Side-chain replacements in a minibinder against an RrF2 family regulator

The target is an RrF2 family transcriptional regulator from Pseudomonadota, possibly just one domain of it.

Target sequence: MRLTALTDYALRVLIYAGSHRDRLCTISEIAHAFDISQTHLMKVSELLSQQGWITTVRGKKGGLRLSKEPHLIHLGAVVRSIEPGFALVECLGSNNKCK

Starting binder: GSDELNKILNKLVEKAIKLFQAVKKVKKKKKKNVNSVEEMLKNAIKEVEEDEEKVDDEILKALIRLVKDIIKFLLKKLKKIKQ

Modelled complex:
């Protein structure tokens, strides 16, 4: 099974921002660090911000940062928000609550 | 269920964060710590592969693979620093 590139980029944004908790991170610097498109990262950042996983600040000194400690981010919820085709697989693993 | 998934993924993502920081420090300090950080990355890939094998859920397996790919990217980046 393969997830979309948006999920990959979301994980990279979260990992990068988690590595730089002391400051805001620009889309440009993240794109450079991973050699990926700024356009895709802007799209991913918008999704992550709308769901409350990152905080964005506009303007010349703007950027993004994590809204929560990395261990408090519910990565399953992040993936479901990006991969709507996986909404029916909310029950990942051995838990049978969704039957 | 979803609690177990989030614990596994959070552990892996936090590991990737620490590895990213370690690679960044090698580049910033221009030290010969590169071999030790390279071993950290190789061991982390092996640990992630073990975690992947333990998981039956196909979506969780796919997520673990994405984190593994990110760690492999870090190893590739570190090898370029070595020349």

Every structure and effect described here comes from computer prediction, and none is measured.

Round 1. Q: What does A16E/F20Q/L66G/I70K do to the starting binder's first and third helices? A: Predicted binding is greatly reduced, and the pose changes. Binder A16, F20, L66 and I70 originally lie against target residues including L11, I15, Y16 and F34. Now E16 forms a salt bridge with target R12 and Q20 hydrogen-bonds to the target A33 backbone, but G66 only grazes R12 and K70 brings a like charge near it. The new polar bonds probably cannot repay the lost nonpolar contact.

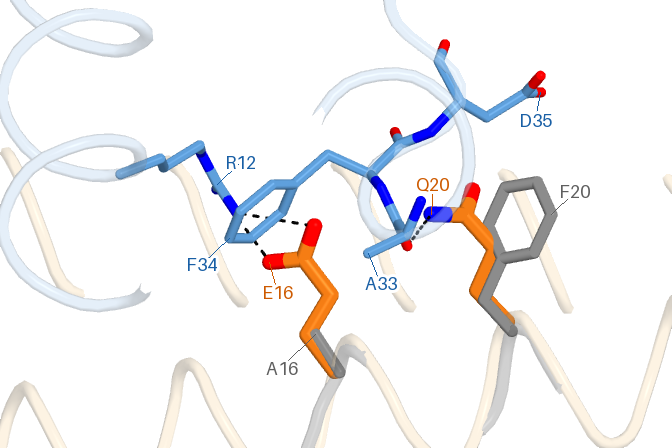
F20Q and A16E near target R12, A33 and F34, with the old binder laid onto the new pose, old side chains gray, new ones orange and target residues blue. The close-ups each come from a single predicted structure, whose polar contacts are dashed; the text counts only contacts that most of the models share.

Round 2. Q: How does G1W/S2K, at the binder's N-terminus, fare? A: It ranks far lower. G1 has no steady contact and S2 just brushes target L92, while W1 and K2 merely skim target S94 and E90. Binder N10 loses its hydrogen bond to the target H71 backbone, but these small changes hardly explain the drop.

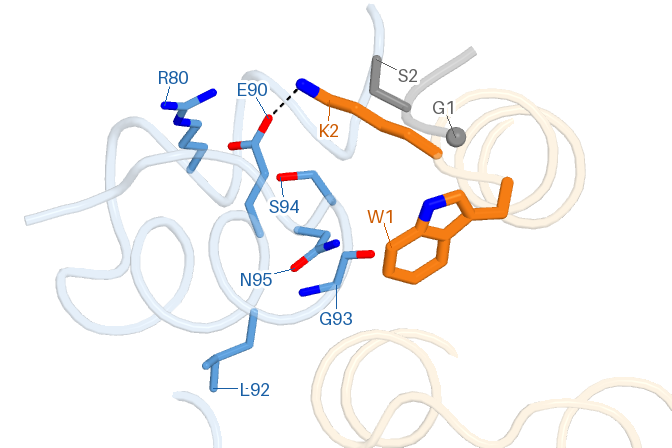
G1W and S2K near target E90, L92 and S94.

Round 3. Q: What follows from I17V in the first helix? A: The predicted effect is strongly negative. I17 rests against target I15, G18 and P70, and its backbone hydrogen-bonds to target S19. With valine, the binder cannot be placed reliably. Valine is only one carbon smaller, which suggests that this site needs a side chain with enough reach.

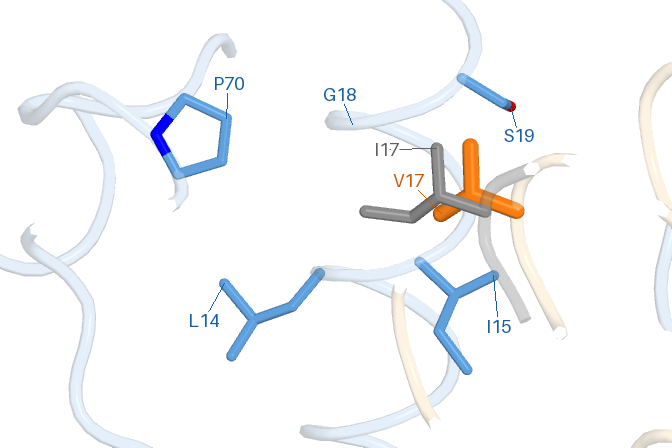
I17V with target I15, G18, S19 and P70.

Round 4. Q: And F73L, in the third helix? A: The modelled interaction gets much weaker. F73 covers target A33 and F34, whereas L73 reaches only F34. Binder L66 also loses target T7, and binder I70 loses target L11. The broad aromatic ring may help seat the whole helix.

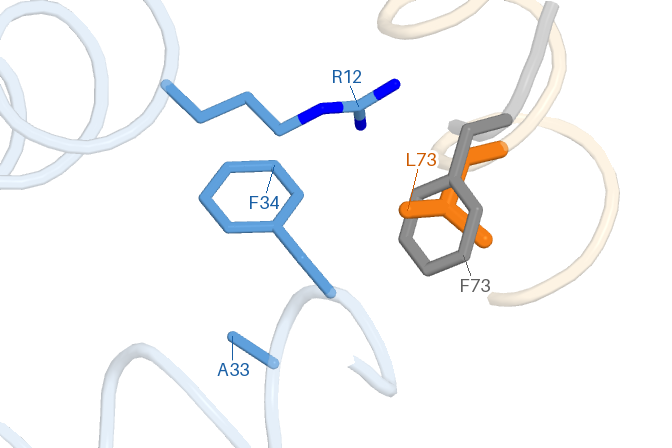
F73L beside target A33 and F34.

Round 5. Q: What happens with L63R, earlier in the third helix? A: The design ranks far lower. L63 nestles against target L3 and V79, and the arginine version has no dependable binding arrangement. Burying a charge among these hydrophobic side chains is probably too costly.

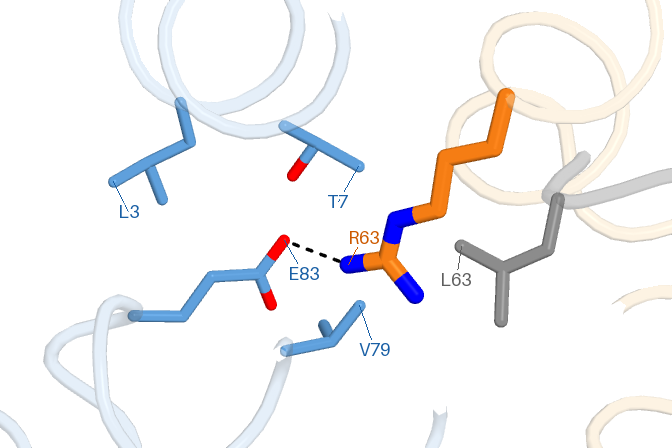
L63R with target L3 and V79.

Round 6. Q: How does the first helix take E14I? A: Predicted binding is improved, and this design becomes the running best. E14 leans on target H71 and hydrogen-bonds to its backbone. I14 keeps the contact without the bond, and binder N6 loses its bond to the target G76 backbone. A nonpolar side chain may suit this spot because it need not shed tightly held water to lie against the histidine.

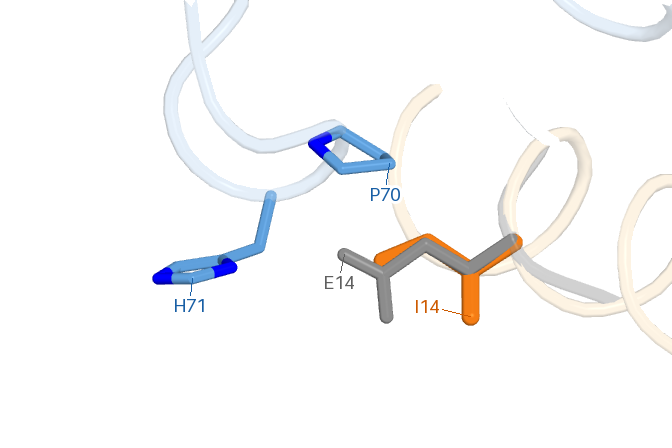
E14I beside target P70 and H71.

Round 7. Q: With I14 in place, what does G1A/N10P/Q21M/K77R do? A: The predicted effect is large and negative. Binder N10 touches target H71 and hydrogen-bonds to the target I73 backbone, while P10 holds no steady contact. Position 1 stays free, M21 meets target S19 as Q21 does, and R77 gains a bond to the target A33 backbone. Proline, which tends to disrupt helices, is a plausible cause, though it is not tested alone.

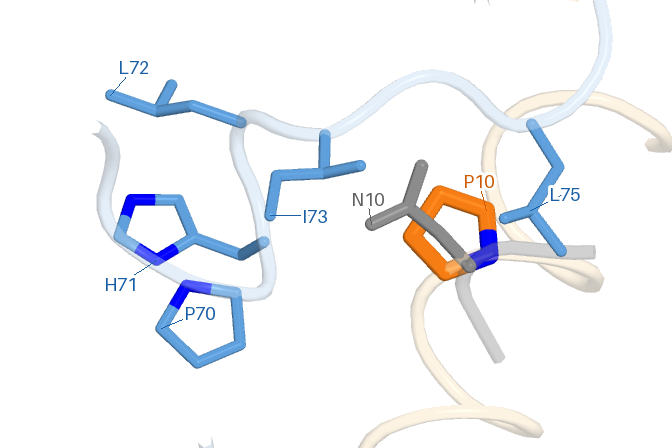
N10P near target H71, I73 and L75.

Round 8. Q: What comes of pairing I17T/F73H? A: Predicted binding falls sharply, and the binder's position becomes uncertain. Both replacements put smaller, more polar groups on largely nonpolar patches: target I15, G18 and P70 for binder position 17, and target A33 and F34 for position 73. Each position has already proved sensitive, so either could be responsible.

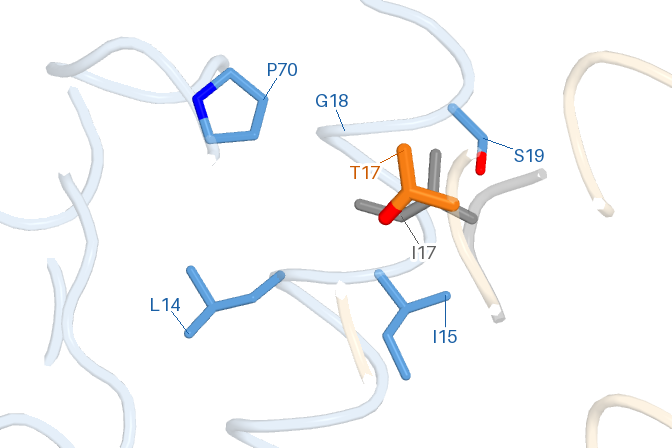
I17T with target I15, G18 and P70.

Round 9. Q: Where does N6E/Q21K/K24M/L66K stand against the running best? A: It ranks about level and is not kept. E6 bonds to the backbone of target L75, as N6 does, and of G76 too. K21 retains target S19, but M24 gives up the hydrogen bonds of K24 to target S19 and H20. K66 keeps target D8 and L11 while losing L3 and T7, perhaps because lysine offers both a greasy stem and a charge that complements D8. Gains and losses may cancel.

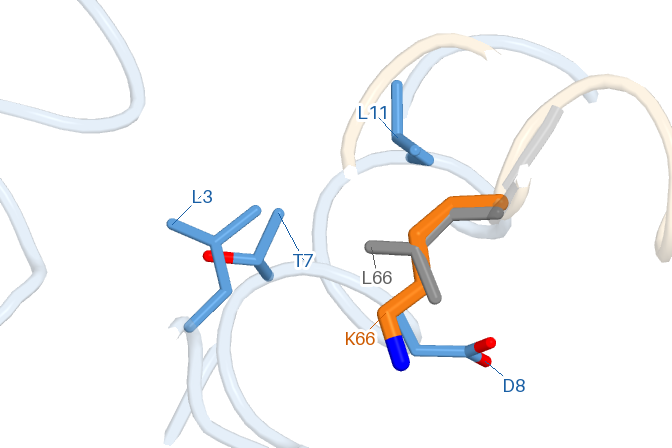
L66K with target L3, T7, D8 and L11.

Round 10. Q: What is the effect of V13A/F20M/D57S/V67F? A: The modelled interaction weakens greatly. A13 only grazes target L75, which V13 contacts properly, and M20 loses the contacts of F20 with target I15 and H20. The bulkier F67 reaches target I15, while loop position 57 stays out of contact. Binder I14 and I17 also slip from target H71 and P70, respectively, so the first helix may sit less well, with no single replacement clearly to blame.

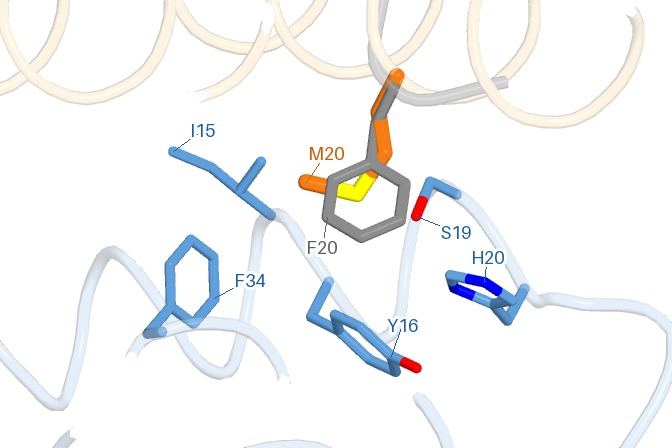
F20M among target I15, Y16, S19, H20 and F34.

Round 11. Q: How does S2D/E4Q/V67L/I70D compare? A: It ranks far lower, with no trustworthy model of the complex. Binder S2, E4 and V67 have little or no target contact beforehand, but I70 lies against target L11, R12 and I15. A short, charged aspartate probably fits that mostly hydrophobic patch poorly, even with an arginine nearby, although the other replacements may contribute.

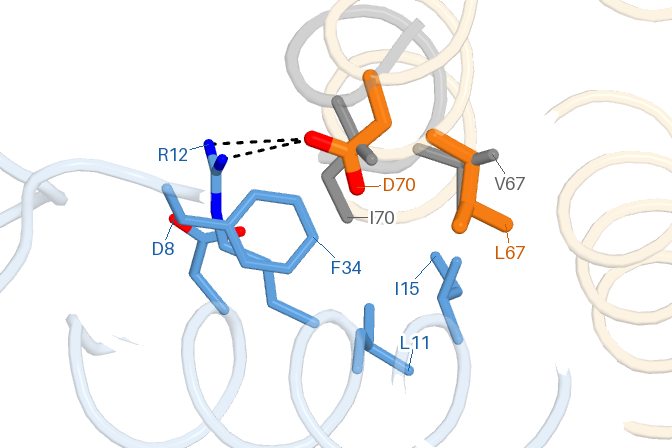
I70D and V67L near target L11, R12 and I15.

Round 12. Q: What about L5A/I17H/K24R/F73K? A: Predicted binding is much reduced, and no placement is convincing. Binder L5 only brushes the target and K24R preserves a charge. I17H and F73K, however, put polar groups where nonpolar ones meet target I15, P70 and F34, which makes them the likelier causes.

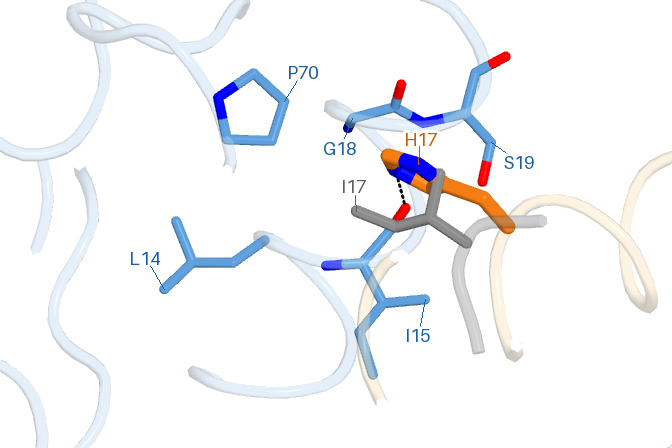
I17H with target I15, G18 and P70.

Round 13. Q: What does Q21K/I59L bring? A: Predicted binding is essentially unchanged, and the running best stays. K21 takes over the contact with target S19. In the third helix, L59 keeps the contacts of I59 with target M1 and F86 and adds L3, while binder I17 loses its backbone bond to target S19. Both positions appear to tolerate these replacements.

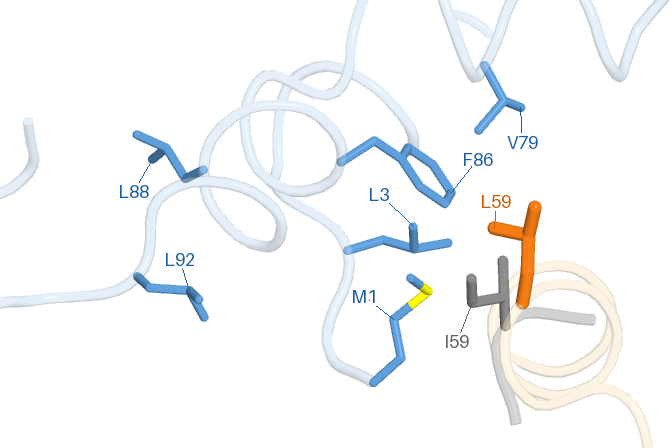
I59L with target M1, L3 and F86.

Round 14. Q: How does I17M behave by itself? A: The predicted effect is neutral, and the replacement is not kept. Like isoleucine, M17 meets target I15, G18 and P70, and it lies against S19 in place of the backbone bond. Methionine is long, flexible and nonpolar, so it plausibly fills the space that valine cannot.

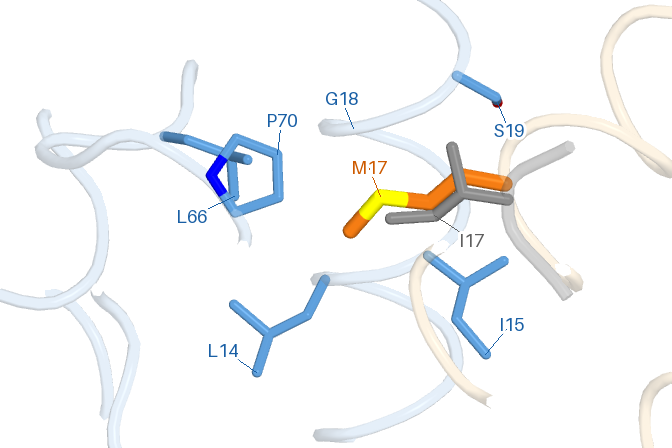
I17M with target I15, G18, S19 and P70.

Round 15. Q: What results from V13L/I17M? A: The modelled interaction gets stronger, and both replacements join the running best. V13 touches only target L75, whereas L13 also reaches target I15 and I73. M17 holds target I15, G18 and P70, although binder N6 and K24 lose hydrogen bonds. Since I17M alone is neutral, the gain points to leucine, at least alongside M17, probably through fuller hydrophobic packing.

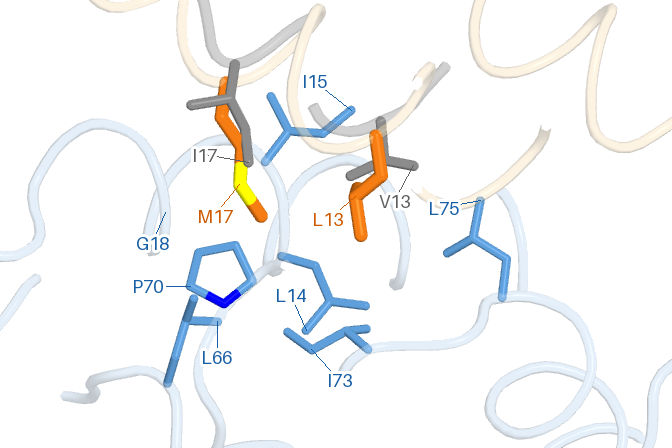
V13L and I17M among target I15, G18, P70, I73 and L75.

Round 16. Q: On this background, what does L9F/L66E do? A: The predicted effect is strongly negative. F9 contacts target L75 just as L9 does. E66 keeps target D8 and L11 but loses T7, and it sets a negative charge beside D8. Repulsion is a reasonable explanation, though the larger ring at position 9 may also cost something.

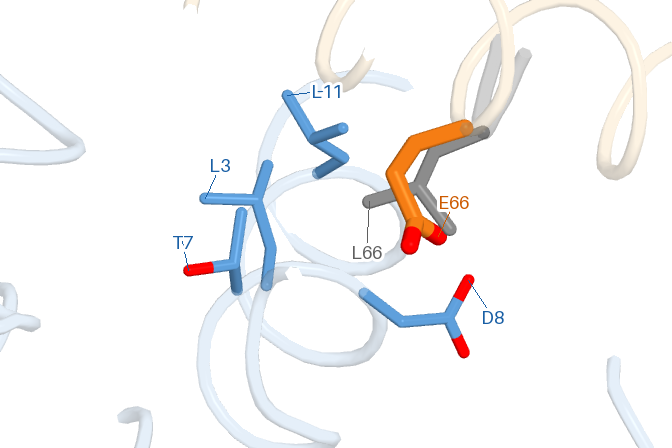
L66E near target T7, D8 and L11.

Round 17. Q: How does L9Y/I14V fare in the first helix? A: It ranks far lower. Y9 adds target G76 to the L75 contact that L9 makes. I14 spans target P70 and H71, but the shorter V14 keeps only P70. The lost histidine contact, an awkward aromatic ring at position 9, or both could account for the fall.

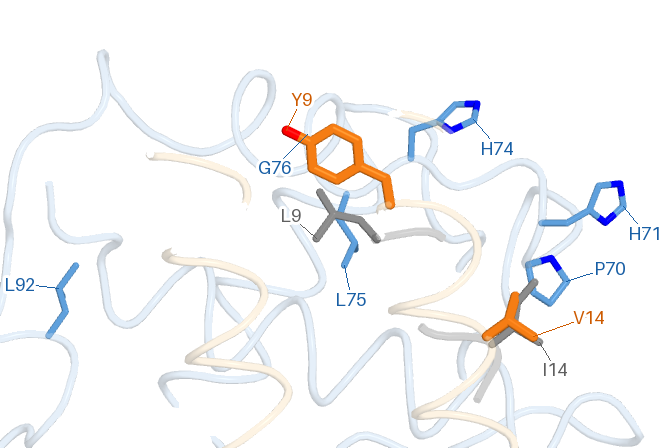
L9Y and I14V near target P70, H71, L75 and G76.

Round 18. Q: What is the result of F20M/A22L/E39K/L66K? A: Predicted binding is improved, and all four replacements carry forward. M20 keeps target I15, Y16 and S19 but gives up H20 and F34, while binder K24 gains contact with target Y16 and hydrogen bonds to S19 and H20. K66 retains target T7, D8 and L11 and adds L3, with a charge that should suit D8. Positions 22 and 39 make no steady contact before or after. F20M and L66K each appear earlier in sets that bring no gain, so the credit belongs to the combination in this background.

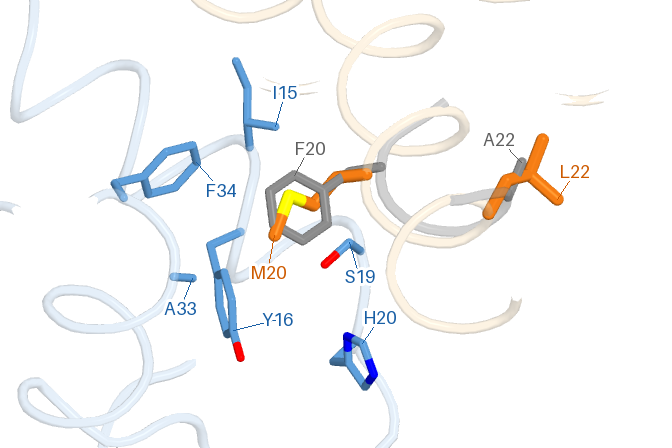
F20M and A22L, shown with target I15, Y16, S19, H20 and F34.

Round 19. Q: What does K24H/L63F change? A: The modelled interaction gets weaker, and the running best stands. H24 only rests against target H20, without the lysine's hydrogen bonds or its contact with target Y16. F63 meets target L3, L75 and V79 as L63 does, but binder K66, V67 and I70 lose target T7, L11 and F34, respectively. The larger ring may nudge the third helix away, though the two replacements are not tested separately.

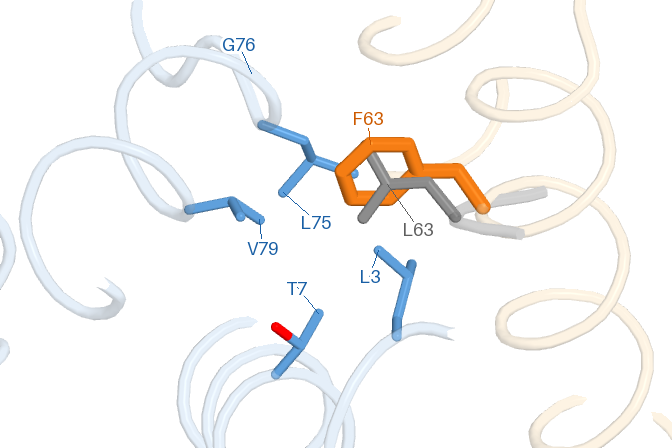
L63F with target L3, L75 and V79.

The best design overall comes from round 18 and carries V13L/E14I/M17 in place of I17, together with F20M/A22L/E39K/L66K. It ranks far higher than the start, and its interface is predicted with confidence.

Final binder: GSDELNKILNKLLIKAMKLMQLVKKVKKKKKKNVNSVEKMLKNAIKEVEEDEEKVDDEILKALIRKVKDIIKFLLKKLKKIKQ

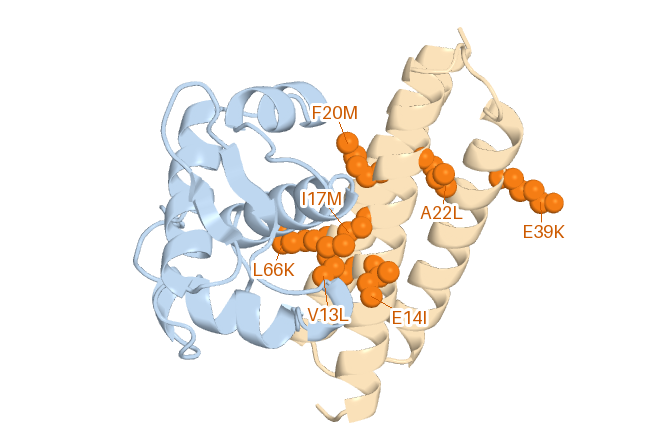
The whole final complex, with the target pale blue, the binder pale orange and the side chains that differ from the start as orange spheres.

For this target, the predictions favor a mostly hydrophobic face built from the binder's first and third helices. On the first, they favor leucine at 9 and 13 against target L75, isoleucine at 14 against target P70 and H71, and isoleucine or methionine at 17 by target I15 and G18. Position 20 takes phenylalanine or, in the right company, methionine against target Y16. Binder N10 and K24 supply hydrogen bonds, to the target backbone around I73 and to target S19 and H20.

On the third helix, the predictions favor isoleucine or leucine at 59 by target F86, leucine at 63 against target L3 and V79, leucine or lysine at 66 beside target D8, isoleucine at 70 against target L11 and I15, and phenylalanine at 73 over target A33 and F34.

The clearest things to avoid, each tested alone, are valine at 17, leucine at 73 and arginine at 63. Combined replacements also argue, less firmly, against proline at 10, aromatic rings at 9, an acid at 66, a charge at 70 and polar side chains at 17 or 73.